The starting design was a 113-residue nanobody modelled against a fungal acylphosphatase from the leotiomyceta group. Structures and outcomes here were all computed rather than measured, so read every effect on binding as a prediction.

Target sequence: MSKRIAFTVSGEVQGVSYRYFAKKKADGYGLIGWVRNTDDEKVTGEVQGPSSEISKFVEDLNQGPSAAKVSGVEQKELDVKSEGKEEGGFNVVK

Starting nanobody: QVQLQESGGGLVQPGGSLRLSCAASGTIVSSVRMGWYRQAPGKERELVASIGSRGYTFYAESVEGRFTISRDNVKNTLYLQMNSLKPEDTAMYYCRDFYTDSWGQGTQVTVSS

Computed backbone of the complex, before any changes:
């Protein structure tokens, strides 16, 4: 059963290739969604797929790339999007 | 409800080719992300390739350039074309529907001289 979450990553997480780190991980897990930087210096996005792969992805978000200092990851469960109405892949949004 | 049945595995010499098929029912392969995994004895199951509803593909580095994932919407079937096969490609290959998180039973691929 697919699960969808919104996530927001706090800390020193912009300017450290965080979004590309997230995309690489999501692609490797087969997850779909998107990620972007926020105006208040966070990283936010949505991710959908098998709940076991989402759990691995959230662990990676808490670690971040080597240059990041993650202080927290907030999650919010969302309704699952149908494939015809979803992203088709995992995209970095600007 | 979702049923996935793989076929097309077999014994093949190094350098050879095989095409795996995953016939699906209870889901439309073009409407969901579909993928191929493999598991060698004593190893964890690993993602080999996937294709999304809009055709975006992913390939593991170990197979990129040699394997091609595709699908046939009329037959509702996912494919994996495997070229230039190597002994390290020996594994049980599984089809996965990422939306329902459903798996097939697997088809064995053995690459041996």
């Amino acid at each position: 059963m697919s699960k969808r979450i919104a996530f927001t990553v706090s800390g020193e997480v912009q300017g450290v290739s965080y979004r590309y780190f997230a995309k690489k991980k999501a692609d490797g897990y087969g997850l779909i969604g998107w990620v972007r930087n926020t105006d208040d210096e966070k990283v936010t996005g949505e991710v959908q797929g098998p709940s076991s792969e989402i759990s691995k992805f959230v662990e990676d978000l808490n670690q971040g790339p080597s240059a990041a200092k993650v202080s927290g990851v907030e999650q919010k469960e969302l309704d699952v999007k149908s494939e015809g109405k979803e992203e088709g892949g995992f995209n970095v949004v600007k | 409800q979702v049923q996935l049945q793989e076929s097309g595995g077999g014994l093949v010499q190094p350098g050879g080719s095989l095409r795996l098929s995953c016939a699906a029912s209870g889901t439309i392969v073009s409407s969901v992300r579909m993928g191929w995994y493999r598991q060698a004895p004593g190893k964890e199951r690993e993602l080999v390739a996937s294709i999304g509803s809009r055709g975006y593909t992913f390939y593991a580095e170990s197979v990129e350039g040699r394997f091609t994932i595709s699908r046939d919407n009329v037959k509702n079937t996912l494919y994996l074309q495997m070229n230039s096969l190597k002994p390290e490609d020996t594994a049980m290959y599984y089809c996965r529907d990422f939306y329902t998180d459903s798996w097939g039973q697997g088809t064995q691929v053995t690459v041996s001289s």

Residues are numbered sequentially along each chain, not by an antibody scheme. The nanobody's CDR3 lay against the target's N-terminus. There Y99 and T100 made backbone hydrogen bonds with the target's S2 and M1, and Y99 also rested on its V80, S82 and E83. The binder's F98 packed on the target's G30 and P50, while R96 and D101 also touched P50, and R96 formed a salt bridge with the target's E53.

In CDR1, V32 leaned on the target's E83, and R33 lay on G30 and hydrogen-bonded to the backbone of G88. In CDR2, S53 hydrogen-bonded to the target's E86, Y56 touched G88, and F58 covered the helix residues D27 and G28, with framework L47 also on G28. A script chose the mutations, all in the binder, and built each variant on the best design so far, the incumbent.

The binder was first altered by G52T and F58Y in CDR2. Its predicted grip on the target was greatly loosened, and no reliable pose emerged. G52 had only grazed the target's G88, while F58 had covered D27 and G28. Both mutations add bulk and a hydroxyl, so either may have crowded the fit. The starting design stayed the incumbent.

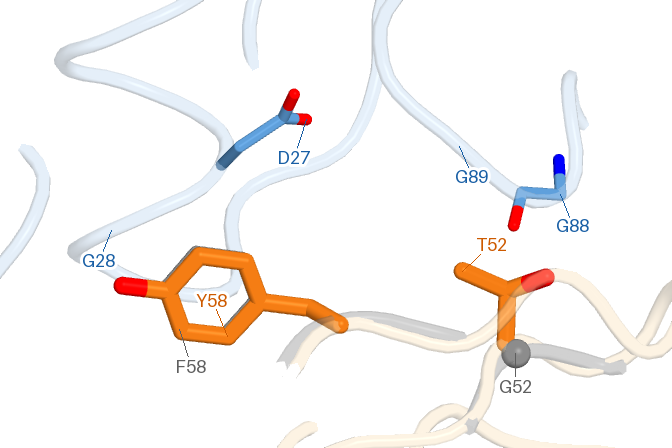
F58Y and G52T laid onto the earlier pose near the target's D27, G28, G88 and G89, with old side chains gray, new ones orange and target residues blue. Dashes in these pictures mark polar contacts in a single prediction; the text goes by what most predictions agree on, which may be fewer bonds.

With S31L in CDR1 and T100S in CDR3, the predicted verdict was improvement. Serine 31 had hardly reached the target's E83 and G84, but leucine packed on both and made a backbone-to-backbone hydrogen bond with G84. S100 kept the bond to M1, and the binder's R54 gained contact with the target's E87. The new contacts suggest position 31 mattered more, though the mutations were not separated. This became the incumbent.

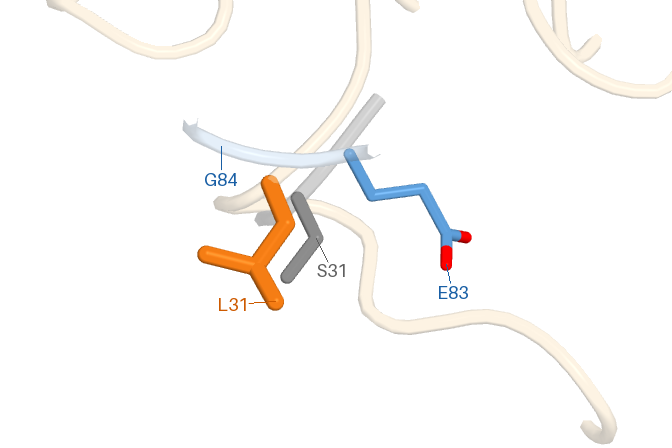
S31L beside the target's E83 and G84.

F58H with S100D was a large predicted loss for binding, and the complex could not be modelled with confidence. Histidine put a smaller, more polar ring where phenylalanine had covered the target's D27 and G28. Aspartate brought a negative charge to the position that held M1, near an acidic loop. Either could have hurt, and neither was kept.

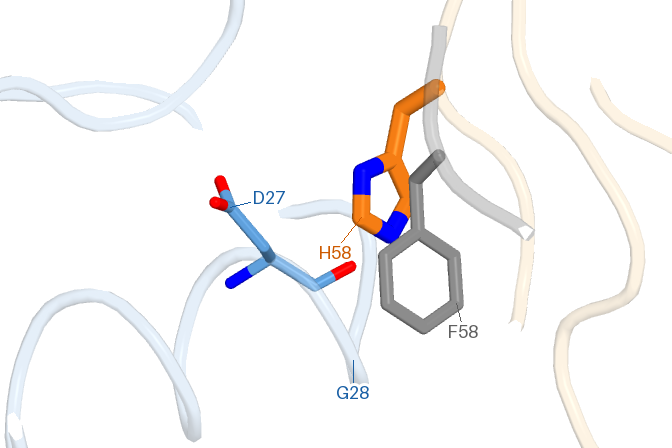
F58H beside the target's D27 and G28.

V32I and F58L sharply weakened predicted binding. The binder's I32 lost valine's contact with E83, and L58 left D27 and G28, only brushing G88 and G89. The backbone bond from position 31 to G84 vanished too, and a few new contacts by R33, S53 and R54 did not compensate. Glycine has no side chain, so a flat ring may suit the exposed backbone at G28 better than branched leucine does.

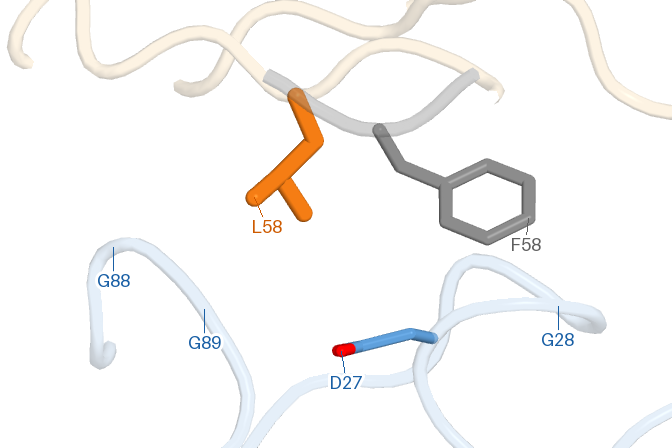
F58L with the target's D27, G28, G88 and G89.

The binder was next altered by S53N and Y56Q in CDR2, which tightened its predicted grip. Y56 had no steady contact in the incumbent, whereas Q56 packed on the target's G88. N53 gave up serine's hydrogen bond to E86 and only skimmed the loop from G84 to G88. Flexible amides may suit this polar stretch, but the contacts explain the gain only in part. Both mutations were carried forward.

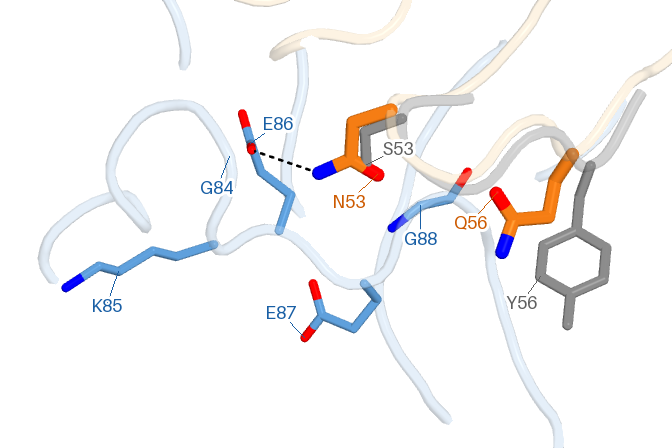
S53N and Y56Q along the target's loop from G84 to G88.

When L31T and R54W were introduced, the computed verdict was severe impairment. Tryptophan packed on the target's G84 and K85 and hydrogen-bonded to the E83 backbone, much more contact than arginine had made, and R33 gained a salt bridge with E83. But T31 lost its hold on G84, and the binder's V32, R33 and Y99 came off E83, G30 and S82 respectively. The new contacts apparently came at the expense of more useful ones.

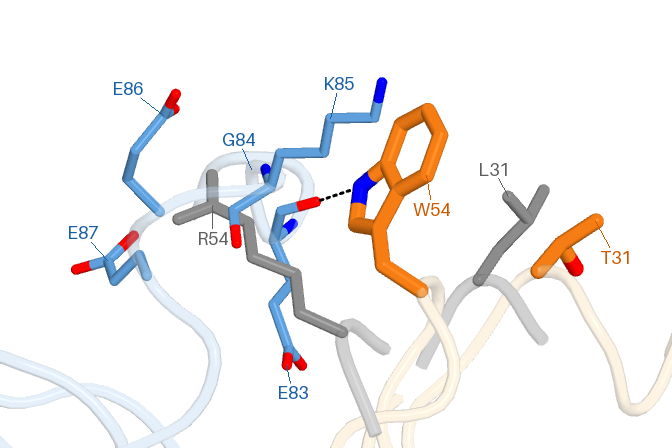
R54W and L31T near the target's loop from E83 to E87.

L31H with R54V was a heavy loss for modelled binding. H31 made no lasting contact, while V54 packed on the target's K85. R33 again paired with E83, N53 also moved onto it, and V32, R33 and Y99 shed the same contacts as before. Two quite different pairs of side chains gave a similar rearrangement, which suggests that the damage lay in giving up leucine 31, arginine 54 or both.

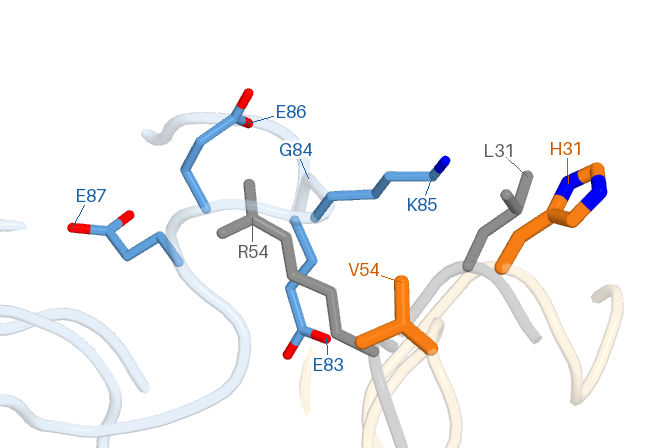
R54V and L31H near the target's loop from E83 to E87.

T27S in CDR1 and F98I in CDR3 greatly weakened predicted binding and left the pose uncertain. The binder's T27 had scarcely touched E83, but F98 had packed on the target's G30 and P50 and bonded to S2 through its backbone. Aromatic rings sit well on glycine and proline, making the isoleucine the likelier culprit, although it was not tested alone.

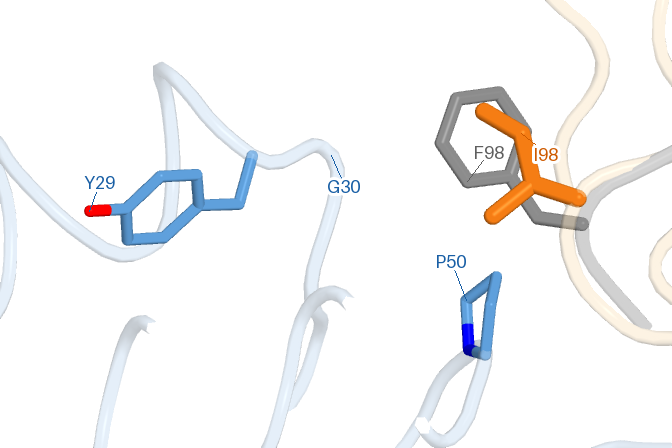
F98I laid onto the earlier pose beside the target's Y29, G30 and P50.

The binder's CDR3 was then altered by R96E and D101E. Its expected grip became far looser, with no trustworthy pose. Both original residues had rested on the target's P50, and R96 had supplied the salt bridge to E53. Reversing that charge would set two glutamates against each other, a plausible cause that may have masked any effect of the longer acid at 101.

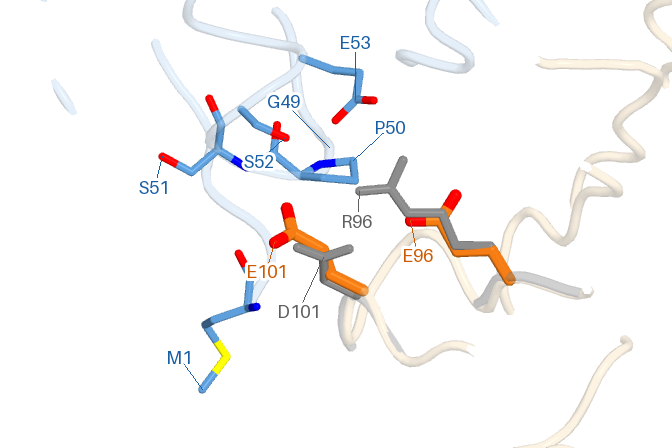
R96E and D101E laid onto the earlier pose near the target's M1, P50 and E53.

With F98G and D101Q, the forecast was serious impairment, and no dependable pose was found. Glycine removed the ring that had covered the target's G30 and P50, and probably made CDR3 floppier. Glutamine replaced a second P50 contact with a longer, neutral side chain. The incumbent stood.

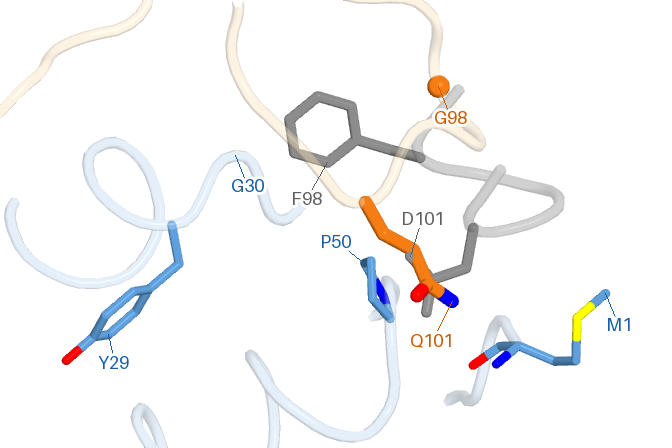
F98G and D101Q near the target's M1, Y29, G30 and P50.

L31K with S100Y was a predicted gain for binding. Y100 kept the backbone bond to the target's M1, added packing on M1 and E83, and hydrogen-bonded to E83. K31 retained the backbone bond to G84 without leucine's packing, and its positive charge may suit that glutamate-rich loop. The binder's Y99 gained a bond to the E83 backbone and L47 regained G28, though V32 left E83. This pair went into the new incumbent.

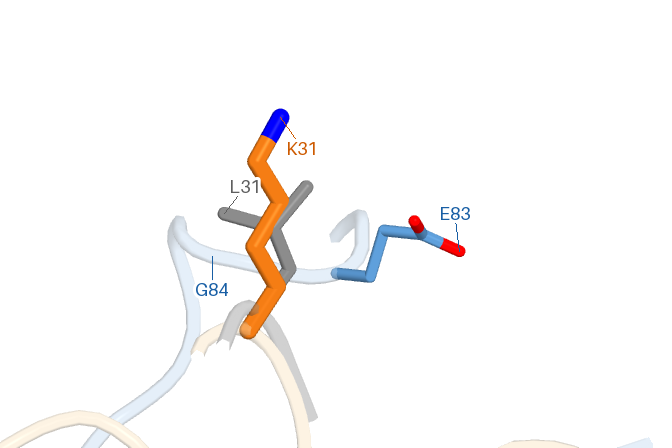
L31K beside the target's E83 and G84.

K31L and F98Y drastically weakened modelled binding, leaving the nanobody without a convincing pose. Leucine had already held the target's G84 in earlier incumbents, so suspicion falls mainly on the tyrosine. The site where F98 met G30 and P50 may have no room or partner for an added hydroxyl.

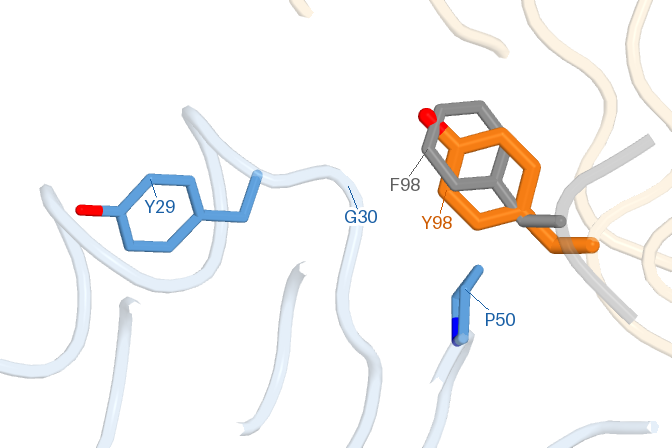
F98Y beside the target's Y29, G30 and P50.

The binder was altered by N53T and Q56Y, and its predicted grip was loosened. In the current incumbent N53 hydrogen-bonded to the backbone of the target's E86, but threonine only brushed E86 to G88. Tyrosine packed on G88 just as glutamine had. The lost bond may have contributed, but the two effects could not be told apart, and the amides stayed.

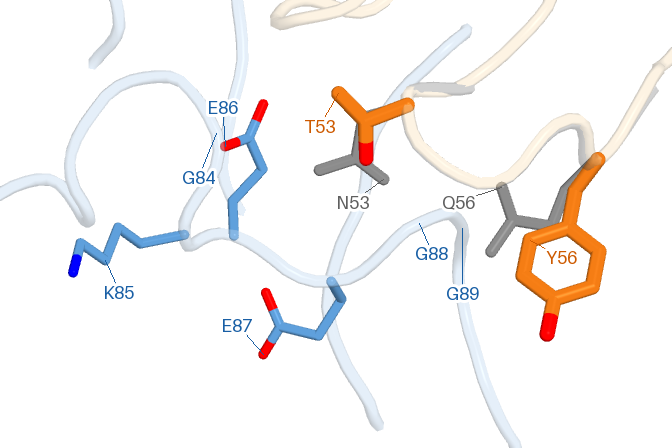
N53T and Q56Y along the target's loop from G84 to G89.

When R33H and N53V were introduced, the predicted verdict was essentially no change. H33 gave up arginine's bond to G88 but kept the packing on G30, adding contact with the target's I32 and hydrogen bonds to the G30 backbone and to E86. V53 packed on E86 instead of bonding to it. Asparagine's bond was therefore dispensable here, perhaps because histidine compensated. The incumbent was retained.

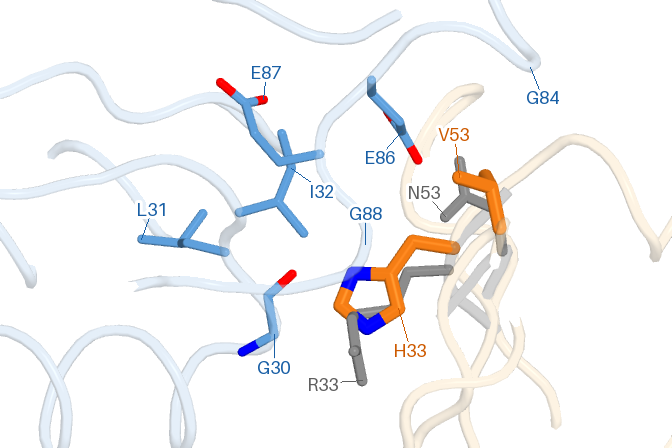
R33H and N53V near the target's G30, I32, E86 and G88.

R54V with Y100T was a major loss for computed binding. V54 packed on the target's K85, but T100 hardly touched M1 and lost tyrosine's hold on E83. The binder's Y99 also lost a hydrogen bond to S2, and L47 left G28. Removing the ring probably loosened the hold on the N-terminus, though R54V had featured in an earlier large loss and may share the blame.

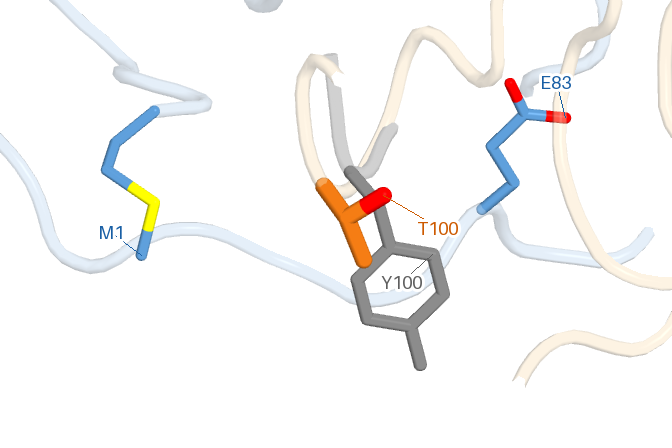
Y100T beside the target's M1 and E83.

Y99M and D101A weakened predicted binding severely, and the pose became unreliable. Y99 had packed on the target's M1, V80, S82 and E83 and hydrogen-bonded to S2 and the backbones of K81 and E83, tying the N-terminus to that loop. Methionine offers neither ring nor hydroxyl, and alanine cut back the side chain that had touched P50.

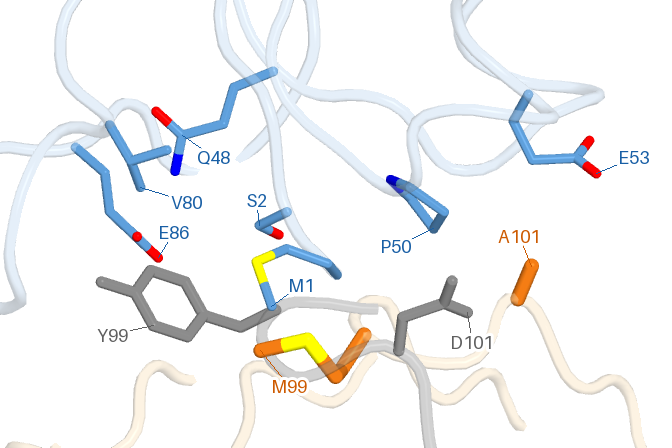
Y99M and D101A near the target's M1, S2, P50 and V80.

The binder was altered by R96G and Y99K. Its modelled grip was far weaker, and no pose could be assigned confidently. Glycine removed the side chain that had paired with the target's E53 and packed on P50. Lysine might have complemented the nearby glutamates, but it lacks tyrosine's broad face. Either loss could account for the result.

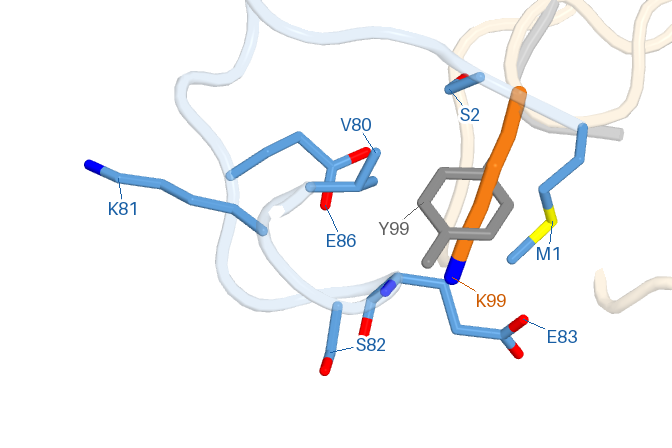
Y99K laid onto the earlier pose near the target's M1, S2, V80, S82 and E83.

With G52P and R54F, the predicted verdict was impairment. P52 packed on the target's G88, which glycine had only grazed, while F54 made as little contact as arginine had. The binder's Y99 gained contact with E86, but Q56 came off G88 and L47 off G28. Proline may have reshaped CDR2, or arginine's charge may have helped from a distance. Neither mutation was kept.

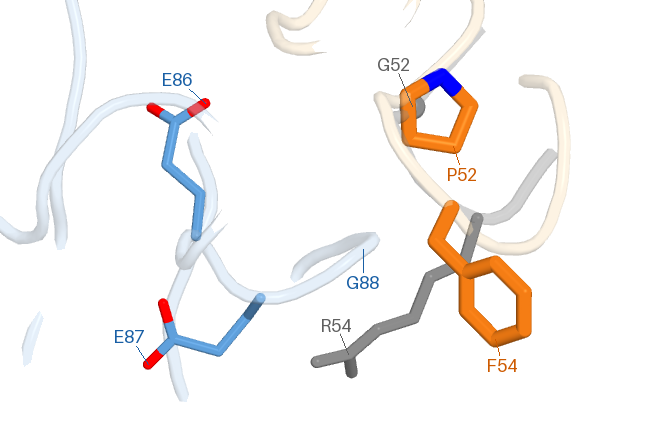
R54F and G52P beside the target's E86, E87 and G88.

The best design overall was the incumbent produced by L31K and S100Y. It differed from the start by S31K, S53N, Y56Q and T100Y, had a confidently modelled interface, and was predicted to bind far better.

Final nanobody: QVQLQESGGGLVQPGGSLRLSCAASGTIVSKVRMGWYRQAPGKERELVASIGNRGQTFYAESVEGRFTISRDNVKNTLYLQMNSLKPEDTAMYYCRDFYYDSWGQGTQVTVSS

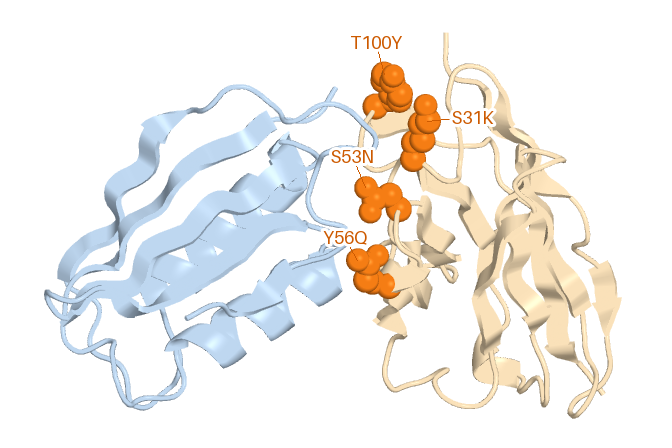
The whole final complex, with the target pale blue, the binder pale orange and the side chains that differ from the start as orange spheres.

Since mutations always came in pairs, what this target wants at any one position remains an inference. The predictions favor a CDR3 with arginine at 96 against the target's E53, phenylalanine at 98 on G30 and P50, and aspartate at 101 beside P50. They favor tyrosines at 99 and 100, which combine backbone bonds to the N-terminus with packing and hydrogen bonds around E83. Phenylalanine at binder position 58 appears to suit the flat patch at D27 and G28.

Along the target's acidic loop, the predictions favor lysine or leucine at binder position 31, preserving the backbone bond to G84, and amides at 53 and 56. Position 33 looked more forgiving, accepting histidine when paired with valine at 53. They argue against removing the charge at 96, replacing the rings at 58, 98 or 99, even with tyrosine at the first two, and trading glycine 52 or arginine 54 for extra packing on the loop.